# Minibinder substitutions against an MmcQ/YjbR family protein

The target was an MmcQ/YjbR family DNA-binding protein from Bacteroidota. Its site spanned strands and loops, where aromatic and methionine side chains lay among several lysines and glutamates.

Target sequence: MNIEDFRTYCLSFKGAYEKMPFEKAASAYDRNLLVFCVAEKWFCFVNVETFDFCNIKCAPDRIVDLQERYEGVTPAYHMNKKHWISVHFDKDVPDRTIEDLVKQSYDLVAASLPKKERAALQTP

The starting binder had 86 residues in three helices: SEEAFFAEVEVRIGKLEFAIQMLFDDNDAESKRILRKLYKLRSQLKVLEAKESVTQGDLEELGRLAAQVKEVLREFRRALKRLNNQ

Here is the predicted structure of the unmutated complex.
């Protein structure tokens, strides 16, 4: 799976959009951070230059099992309080599993939105 | 330069948003309020950046936006301190 396929997949979710909040930063690493959002919340972000892993939210009761099952699922440092994990594109996680995990992250974030914003996501 | 100042303000907003997204629960009401302030400030910044020429009044408005970002940073720090002190 390449960056364009991954980007297209993340943007396929209702109300999903992308942004690059650091495109004017001094650091090349920061400039290349691509963030996928629903409403005002982030559900996935990736460095488009390295494209080595994405960061997503995960239900706390699934994190240990995923990290034990997959070498390519690792802790996301500085993000443990928010249940973020890193899912690597170049290791043992199948592309279909990566897609399922990203969808689950989107679903967690969408479910957390205020009632009005959740209702807007159900509109065709 | 004007361009460098715009870039500095925009990056500060992004870094503050990143910290809020990473550190607060999605259901935290205070963090949601802070995020809304940041989105409004970013929208106002984009309006100034879209202008073909920047007036002295626009530069003064940019300075006020930068000051508002600093105030939001203070709000964030207080919110984080309360969260840690439970």
């Amino acid at each position: 799976m390449n960056i364009e396929d991954f980007r297209t997949y993340c943007l396929s979710f209702k109300g999903a959009y992308e942004k690059m909040p650091f495109e004017k930063a001094a650091s090349a690493y920061d400039r290349n951070l691509l963030v996928f959002c629903v409403a005002e919340k982030w559900f996935c972000f990736v460095n488009v230059e390295t494209f080595d892993f994405c960061n997503i939210k995960c239900a706390p009761d699934r994190i240990v099992d995923l990290q034990e099952r997959y070498e390519g699922v690792t802790p996301a440092y500085h993000m443990n309080k928010k249940h973020w994990i890193s899912v690597h594109f170049d290791k043992d996680v199948p592309d279909r599993t990566i897609e399922d995990l990203v969808k689950q992250s989107y679903d967690l974030v969408a479910a957390s939105l205020p009632k009005k914003e959740r209702a807007a996501l159900q509109t065709p | 330069s004007e361009e460098a100042f715009f870039a500095e303000v925009e990056v500060r907003i992004g870094k503050l948003e990143f910290a809020i997204q990473m550190l607060f629960d999605d259901n935290d009401a205070e963090s949601k309020r802070i995020l809304r302030k940041l989105y409004k400030l970013r929208s106002q910044l984009k309006v100034l950046e879209a202008k073909e020429s920047v007036t002295q009044g626009d530069l003064e408005e940019l300075g006020r936006l930068a000051a508002q970002v600093k105030e939001v940073l203070r709000e964030f720090r207080r919110a984080l301190k309360r969260l840690n002190n439970q």

Binder helix 1 initially lay against target Phe22, Trp42, Phe45, Met79 and Trp84, while helix 2 reached target Lys19 and Glu40. All structures and binding effects described here were computed, not measured. Each mutant was made from the running best and compared with it.

1. R33E, in binder helix 2, ranked lower than the starting design and was dropped. Neither arginine nor glutamate kept a stable contact with the target, although binder Asp26 gained a hydrogen bond to target Ser112. The contacts did not explain the decline.

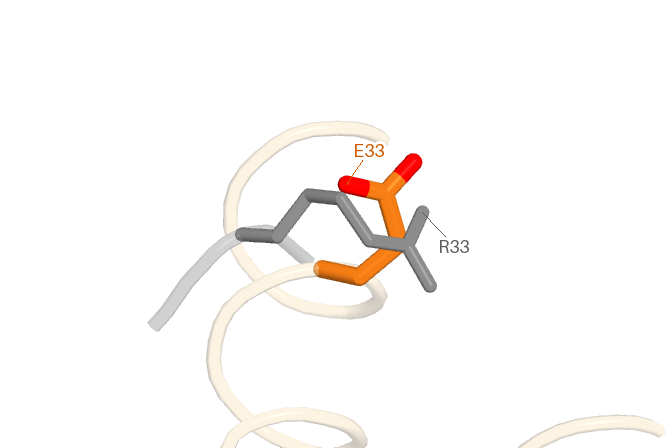
R33E, with no target residue near enough to draw; close-ups show the old side chain in gray, the new one in orange and any target residues in blue. Throughout, dashed lines are the polar contacts of just the one model drawn; the description keeps to bonds found in a majority of the models.

2. F76Y, in helix 3, came out ahead in the prediction and became the running best. Neither ring engaged the target consistently. The added hydroxyl may have acted within the binder itself, but no direct contact accounted for the gain.

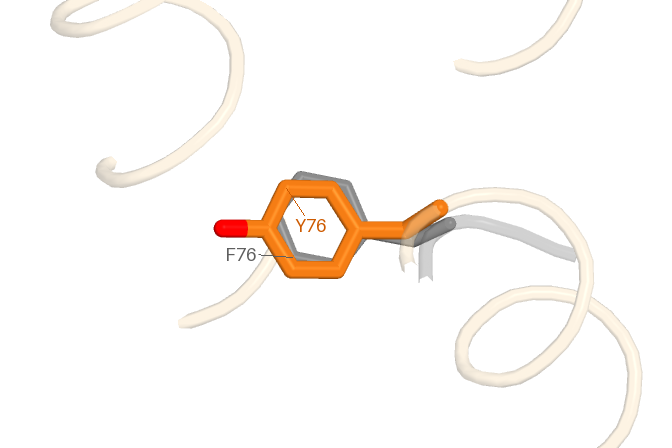
F76Y, with no target residue close enough to appear.

3. R36K, in helix 2, was predicted to be neutral and was not kept. In the running best, binder Arg36 rested against target Glu40 and formed a salt bridge with it. Lysine gave up the packing but paired with both Glu40 and Glu117 of the target, suggesting that either positive side chain suited this acidic spot.

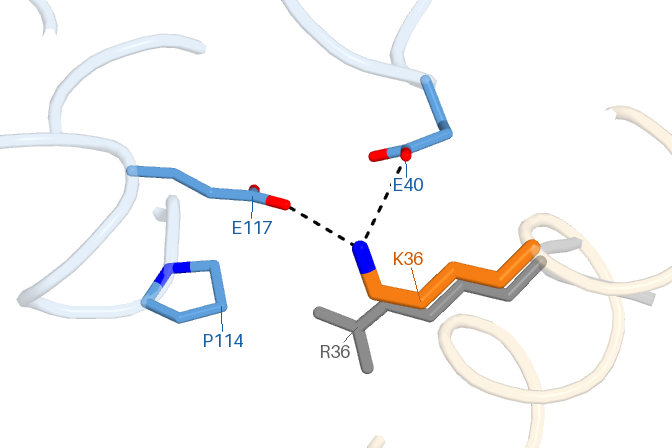
R36K with target Glu40, Pro114 and Glu117.

4. M22Y, in helix 1, gave a poorer predicted binder. Methionine had nestled among target Trp42, Phe45, Met79 and Trp84, whereas tyrosine lay against only Met79 and Asn80, retaining a backbone hydrogen bond to the latter. The binder shifted, gaining contacts that included a salt bridge from its Asp25 to target Lys57, while its Glu17 lost hold of target Trp42. A rigid ring probably fitted this hydrophobic cluster less well than flexible methionine.

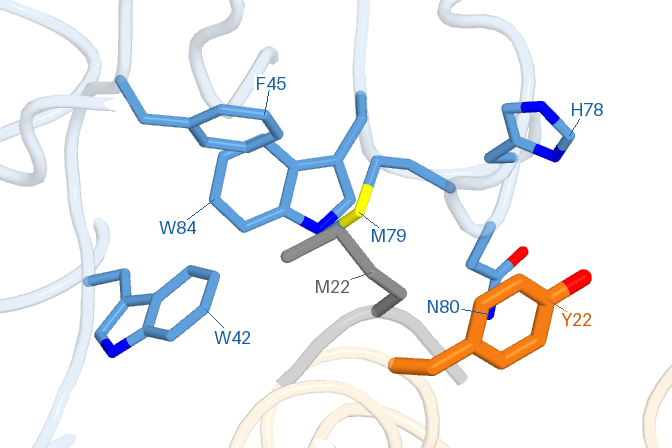
M22Y with target Trp42, Phe45, Met79, Asn80 and Trp84.

5. Predicted affinity was lower with Y39R, in helix 2. Tyrosine had hydrogen-bonded to target Tyr17, Lys19 and the backbone of Glu40, and also leaned on Glu40; arginine kept only that last contact. Binder Glu17 lost its links to target Lys19 and Trp42, though binder Lys15 gained contacts with target Phe22 and Asp30. A positive charge near Lys19 may have unsettled this polar network.

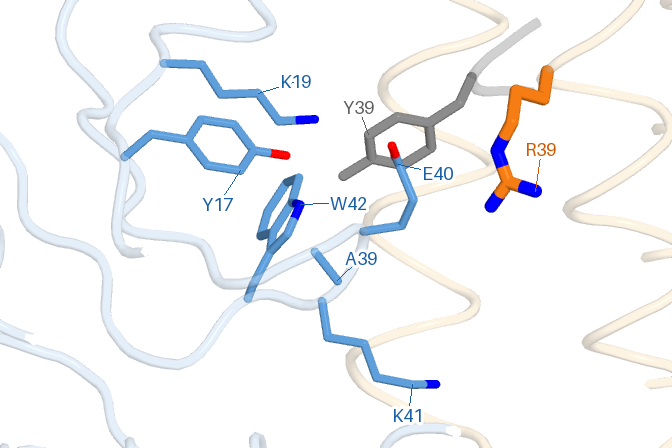
Y39R with target Tyr17, Lys19, Glu40, Lys41 and Trp42.

6. M22K ranked far lower than the running best. The mutant could not be placed reliably on the target, so its contacts were unknown. Lysine is long and flexible like methionine, but burying its charge among target Trp42, Phe45, Met79 and Trp84 would probably have been costly.

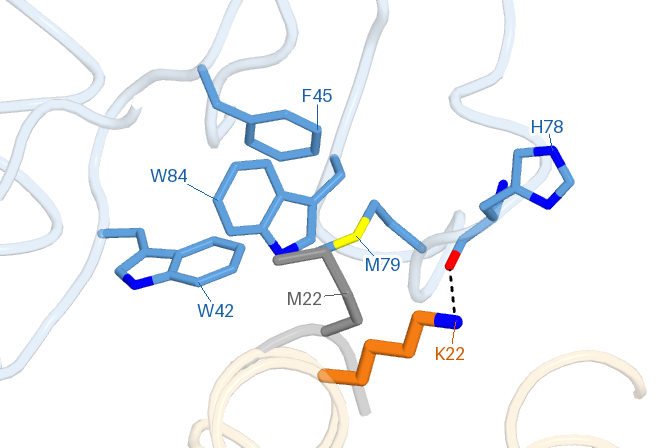
M22K with target Trp42, Phe45, His78, Met79 and Trp84.

7. Q21N, in helix 1, came out about level in the prediction, and glutamine stayed. Binder Gln21 had hydrogen-bonded to the target backbone at Glu40 and Trp42 while lying against Lys41 and Trp42. The shorter asparagine kept both Trp42 contacts and added a backbone hydrogen bond to target Trp84. Other contacts were exchanged, with binder Glu17 losing its hydrogen bond to Trp42. Either amide appeared able to serve here.

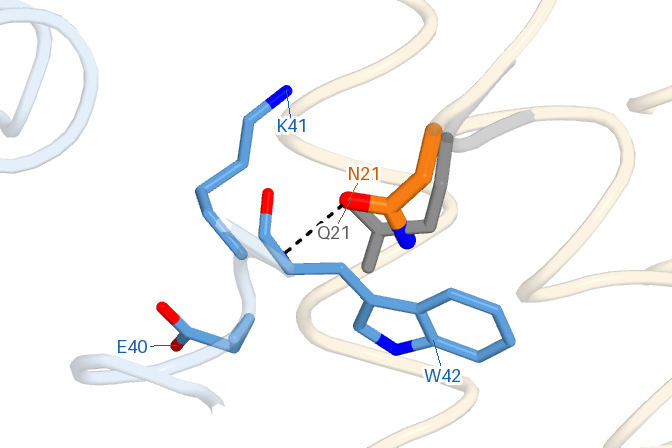
Q21N with target Glu40, Lys41 and Trp42.

8. R33E, now made in the design carrying F76Y, again came out behind in the prediction. Position 33 still had no lasting target contact. Among scattered changes, binder Lys32 lost a hydrogen bond to the backbone of target Ser112, and binder Leu23 settled against target Met79. The cost of reversing the charge seemed indirect, and its cause remained unclear.

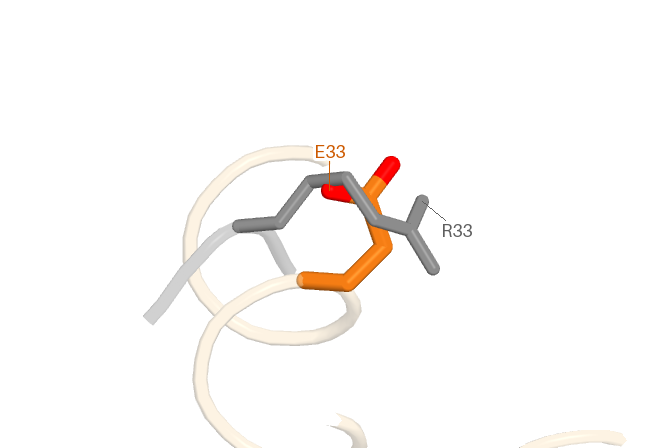
R33E, with no target residue within drawing distance.

9. F18I, in helix 1, was predicted to be strongly deleterious. Binder Phe18 had sat against three aromatic target residues, Phe22, Trp42 and Phe45, and the mutant yielded no dependable model of the complex. Short, branched isoleucine probably could not replace the broad face of the ring.

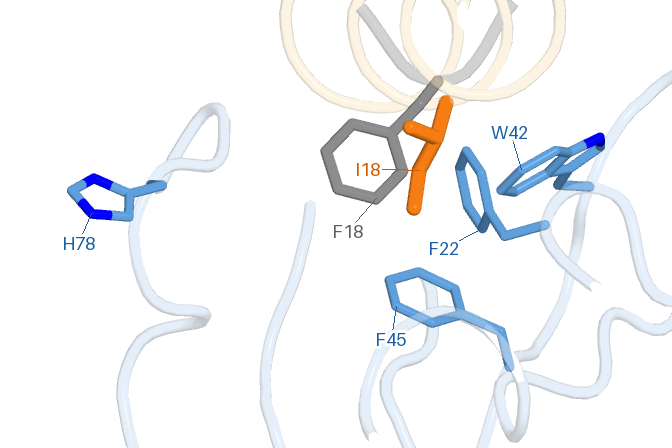
F18I with target Phe22, Trp42, Phe45 and His78.

10. Q21V made a much poorer predicted binder, whose position on the target was uncertain. Valine has no side-chain donor or acceptor, so the likely cause was loss of the hydrogen bonds that glutamine had made to the target backbone at Glu40 and Trp42.

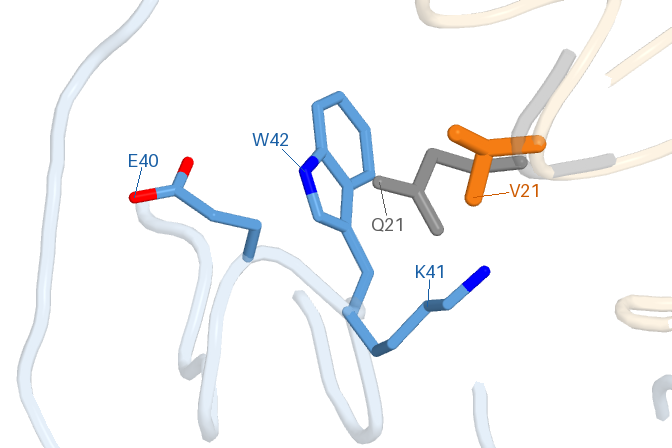
Q21V with target Glu40, Lys41 and Trp42.

11. F18L ranked lower than the running best. Leucine still touched target Phe22 and Trp42 but no longer reached Phe45, and binder Tyr39 lost its hydrogen bond to target Lys19. Leucine branches farther from the backbone than isoleucine and may have mimicked the ring better, though neither matched it.

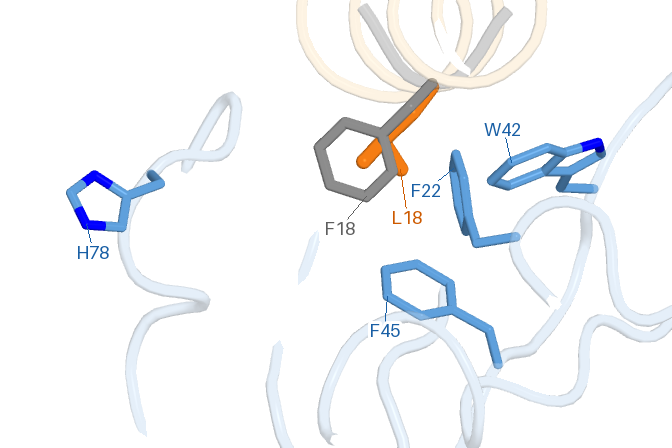
F18L with target Phe22, Trp42, Phe45 and His78.

12. With E17L, in helix 1, predicted affinity was far lower. Glutamate had formed a salt bridge with target Lys19 and both touched and hydrogen-bonded to target Trp42; with leucine, no trustworthy arrangement emerged. Because Q21N had shed that hydrogen bond without a net penalty, the missing charge pair was the more plausible cause.

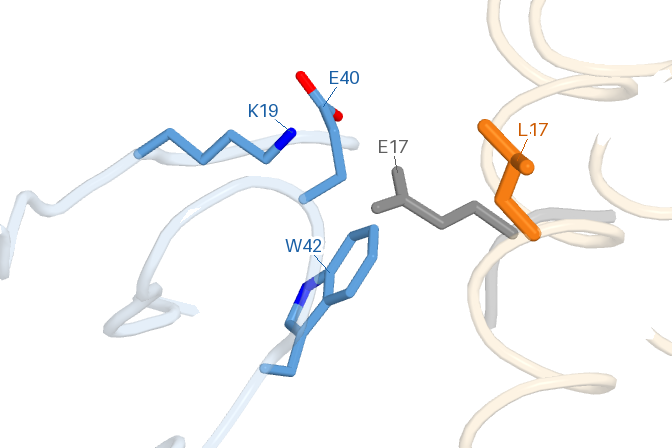
E17L with target Lys19, Glu40 and Trp42.

13. R36N was predicted to be deleterious. Arginine's salt bridge and packing with target Glu40 disappeared, and asparagine found no regular partner. Binder Lys32 and Tyr39 also lost hydrogen bonds to the target. Together with the neutral lysine substitution, this suggested a need for a long, positive side chain.

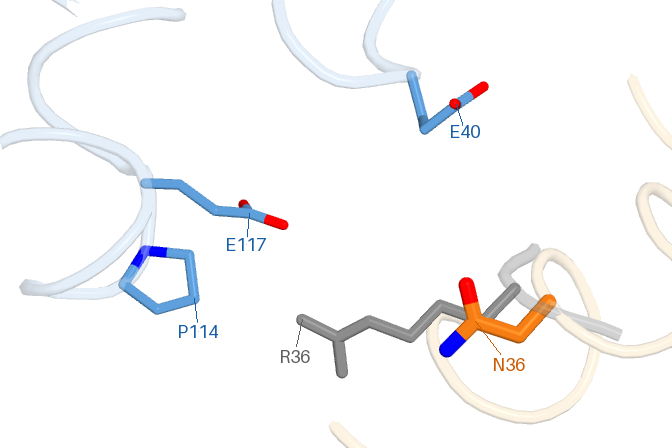
R36N with target Glu40, Pro114 and Glu117.

14. L23F, in helix 1, came out behind in the prediction. Leucine had only grazed target Asn80, whereas phenylalanine pressed against target Met79; meanwhile binder Lys32 lost its hydrogen bond to the backbone of target Ser112. These changes gave no clear reason why the added packing failed to help.

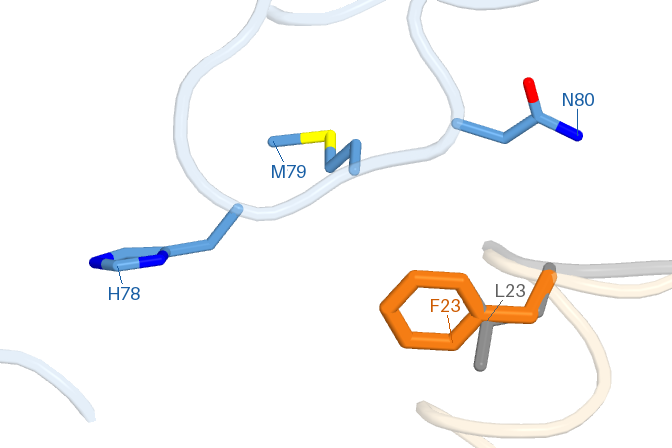
L23F with target His78, Met79 and Asn80.

15. Q21M ranked far lower, and its binding geometry could not be assigned with confidence. Methionine has roughly glutamine's reach but lacks the amide that had bonded to the target backbone. Alongside the asparagine and valine mutants, it implied that hydrogen bonding mattered more than length at binder position 21.

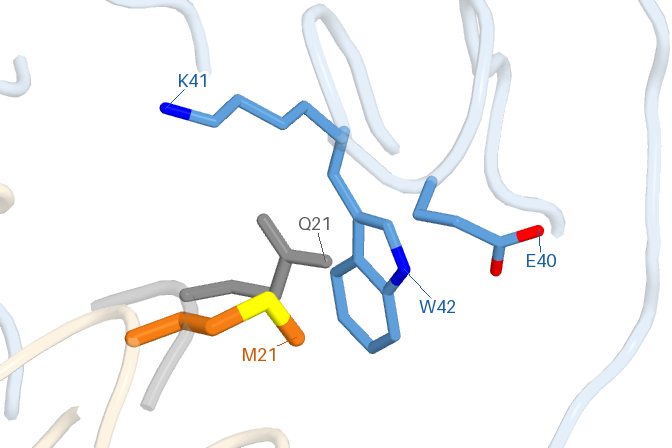
Q21M with target Glu40, Lys41 and Trp42.

16. R42L, in helix 2, gave a far better predicted binder and became the running best. Binder Arg42 had placed a positive charge near target Lys19, whereas leucine made no persistent target contact. The binder repositioned: its Met22 came against target Asn80 and its Phe24 against target Lys41. In exchange, binder Met22 left target Trp42, binder Phe18 left target Phe22, and binder Glu17 lost its hydrogen bond to Trp42. Relief of charge repulsion may have allowed this new fit.

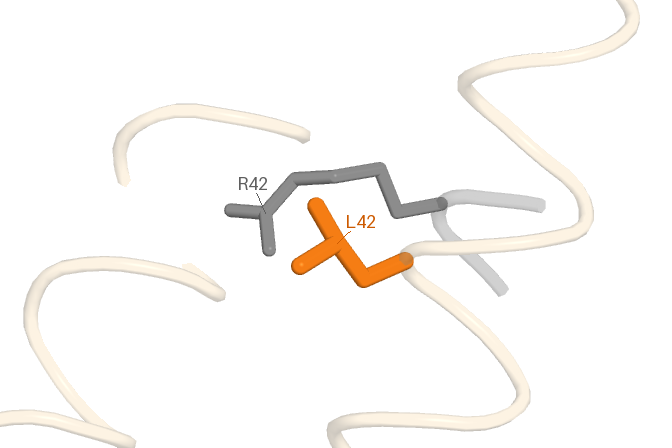
R42L, with the old binder overlaid on the new pose and no target residue near enough to draw.

17. D26E, in the loop after helix 1, left predicted affinity about unchanged and was not kept. Aspartate and glutamate each hydrogen-bonded to target Asn80 and formed a salt bridge with target Lys82. The loop apparently accommodated the extra methylene group.

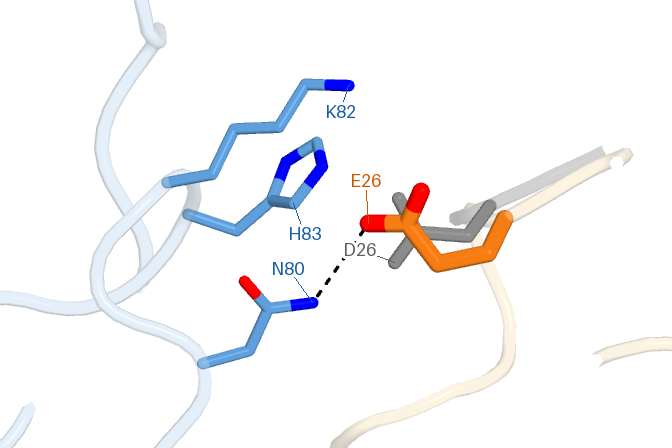
D26E with target Asn80, Lys82 and His83.

The best design overall carried F76Y and R42L. It ranked far higher than the start, and its interface was predicted with confidence.

Final sequence: SEEAFFAEVEVRIGKLEFAIQMLFDDNDAESKRILRKLYKLLSQLKVLEAKESVTQGDLEELGRLAAQVKEVLREYRRALKRLNNQ

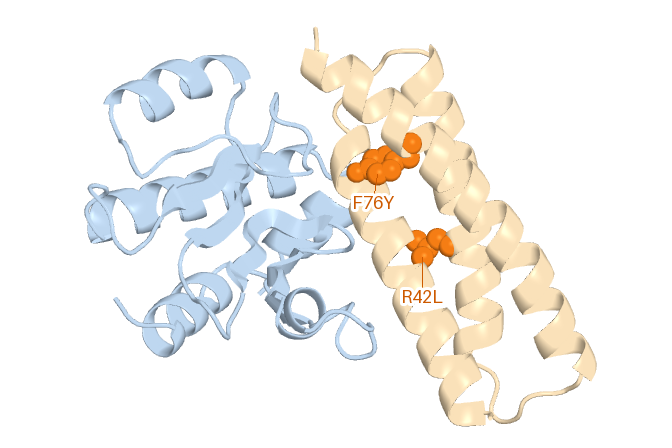
The final complex, with the target in pale blue, the binder in pale orange and the side chains changed by F76Y and R42L as orange spheres.

Against this target, the predictions favored an interface carried by binder helix 1. They preferred an aromatic ring at position 18, against target Trp42, Phe45 and Met79, and flexible, uncharged methionine at 22, against target Met79, Asn80 and Trp84. Beside these, they favored an amide at 21 to bond with the target backbone and a carboxylate at 17 to pair with target Lys19.

Around that center, the predictions accepted either acidic residue at binder position 26 and favored arginine or lysine at 36 and tyrosine at 39. Binder Ala7, Glu10, Val11, Phe24, Asp25, Leu80 and Asn84 also touched the target in the final model, but their preferences were untested. Both improvements, Leu42 and Tyr76, came at binder positions that ended up without stable target contacts.

The changes to avoid, by prediction, were aliphatic replacements at binder positions 17, 18 and 21, lysine or tyrosine at 22, phenylalanine at 23, glutamate at 33 and a short neutral side chain at 36. Arginine was disfavored at both 39 and 42, suggesting that positive charge was best kept away from target Lys19.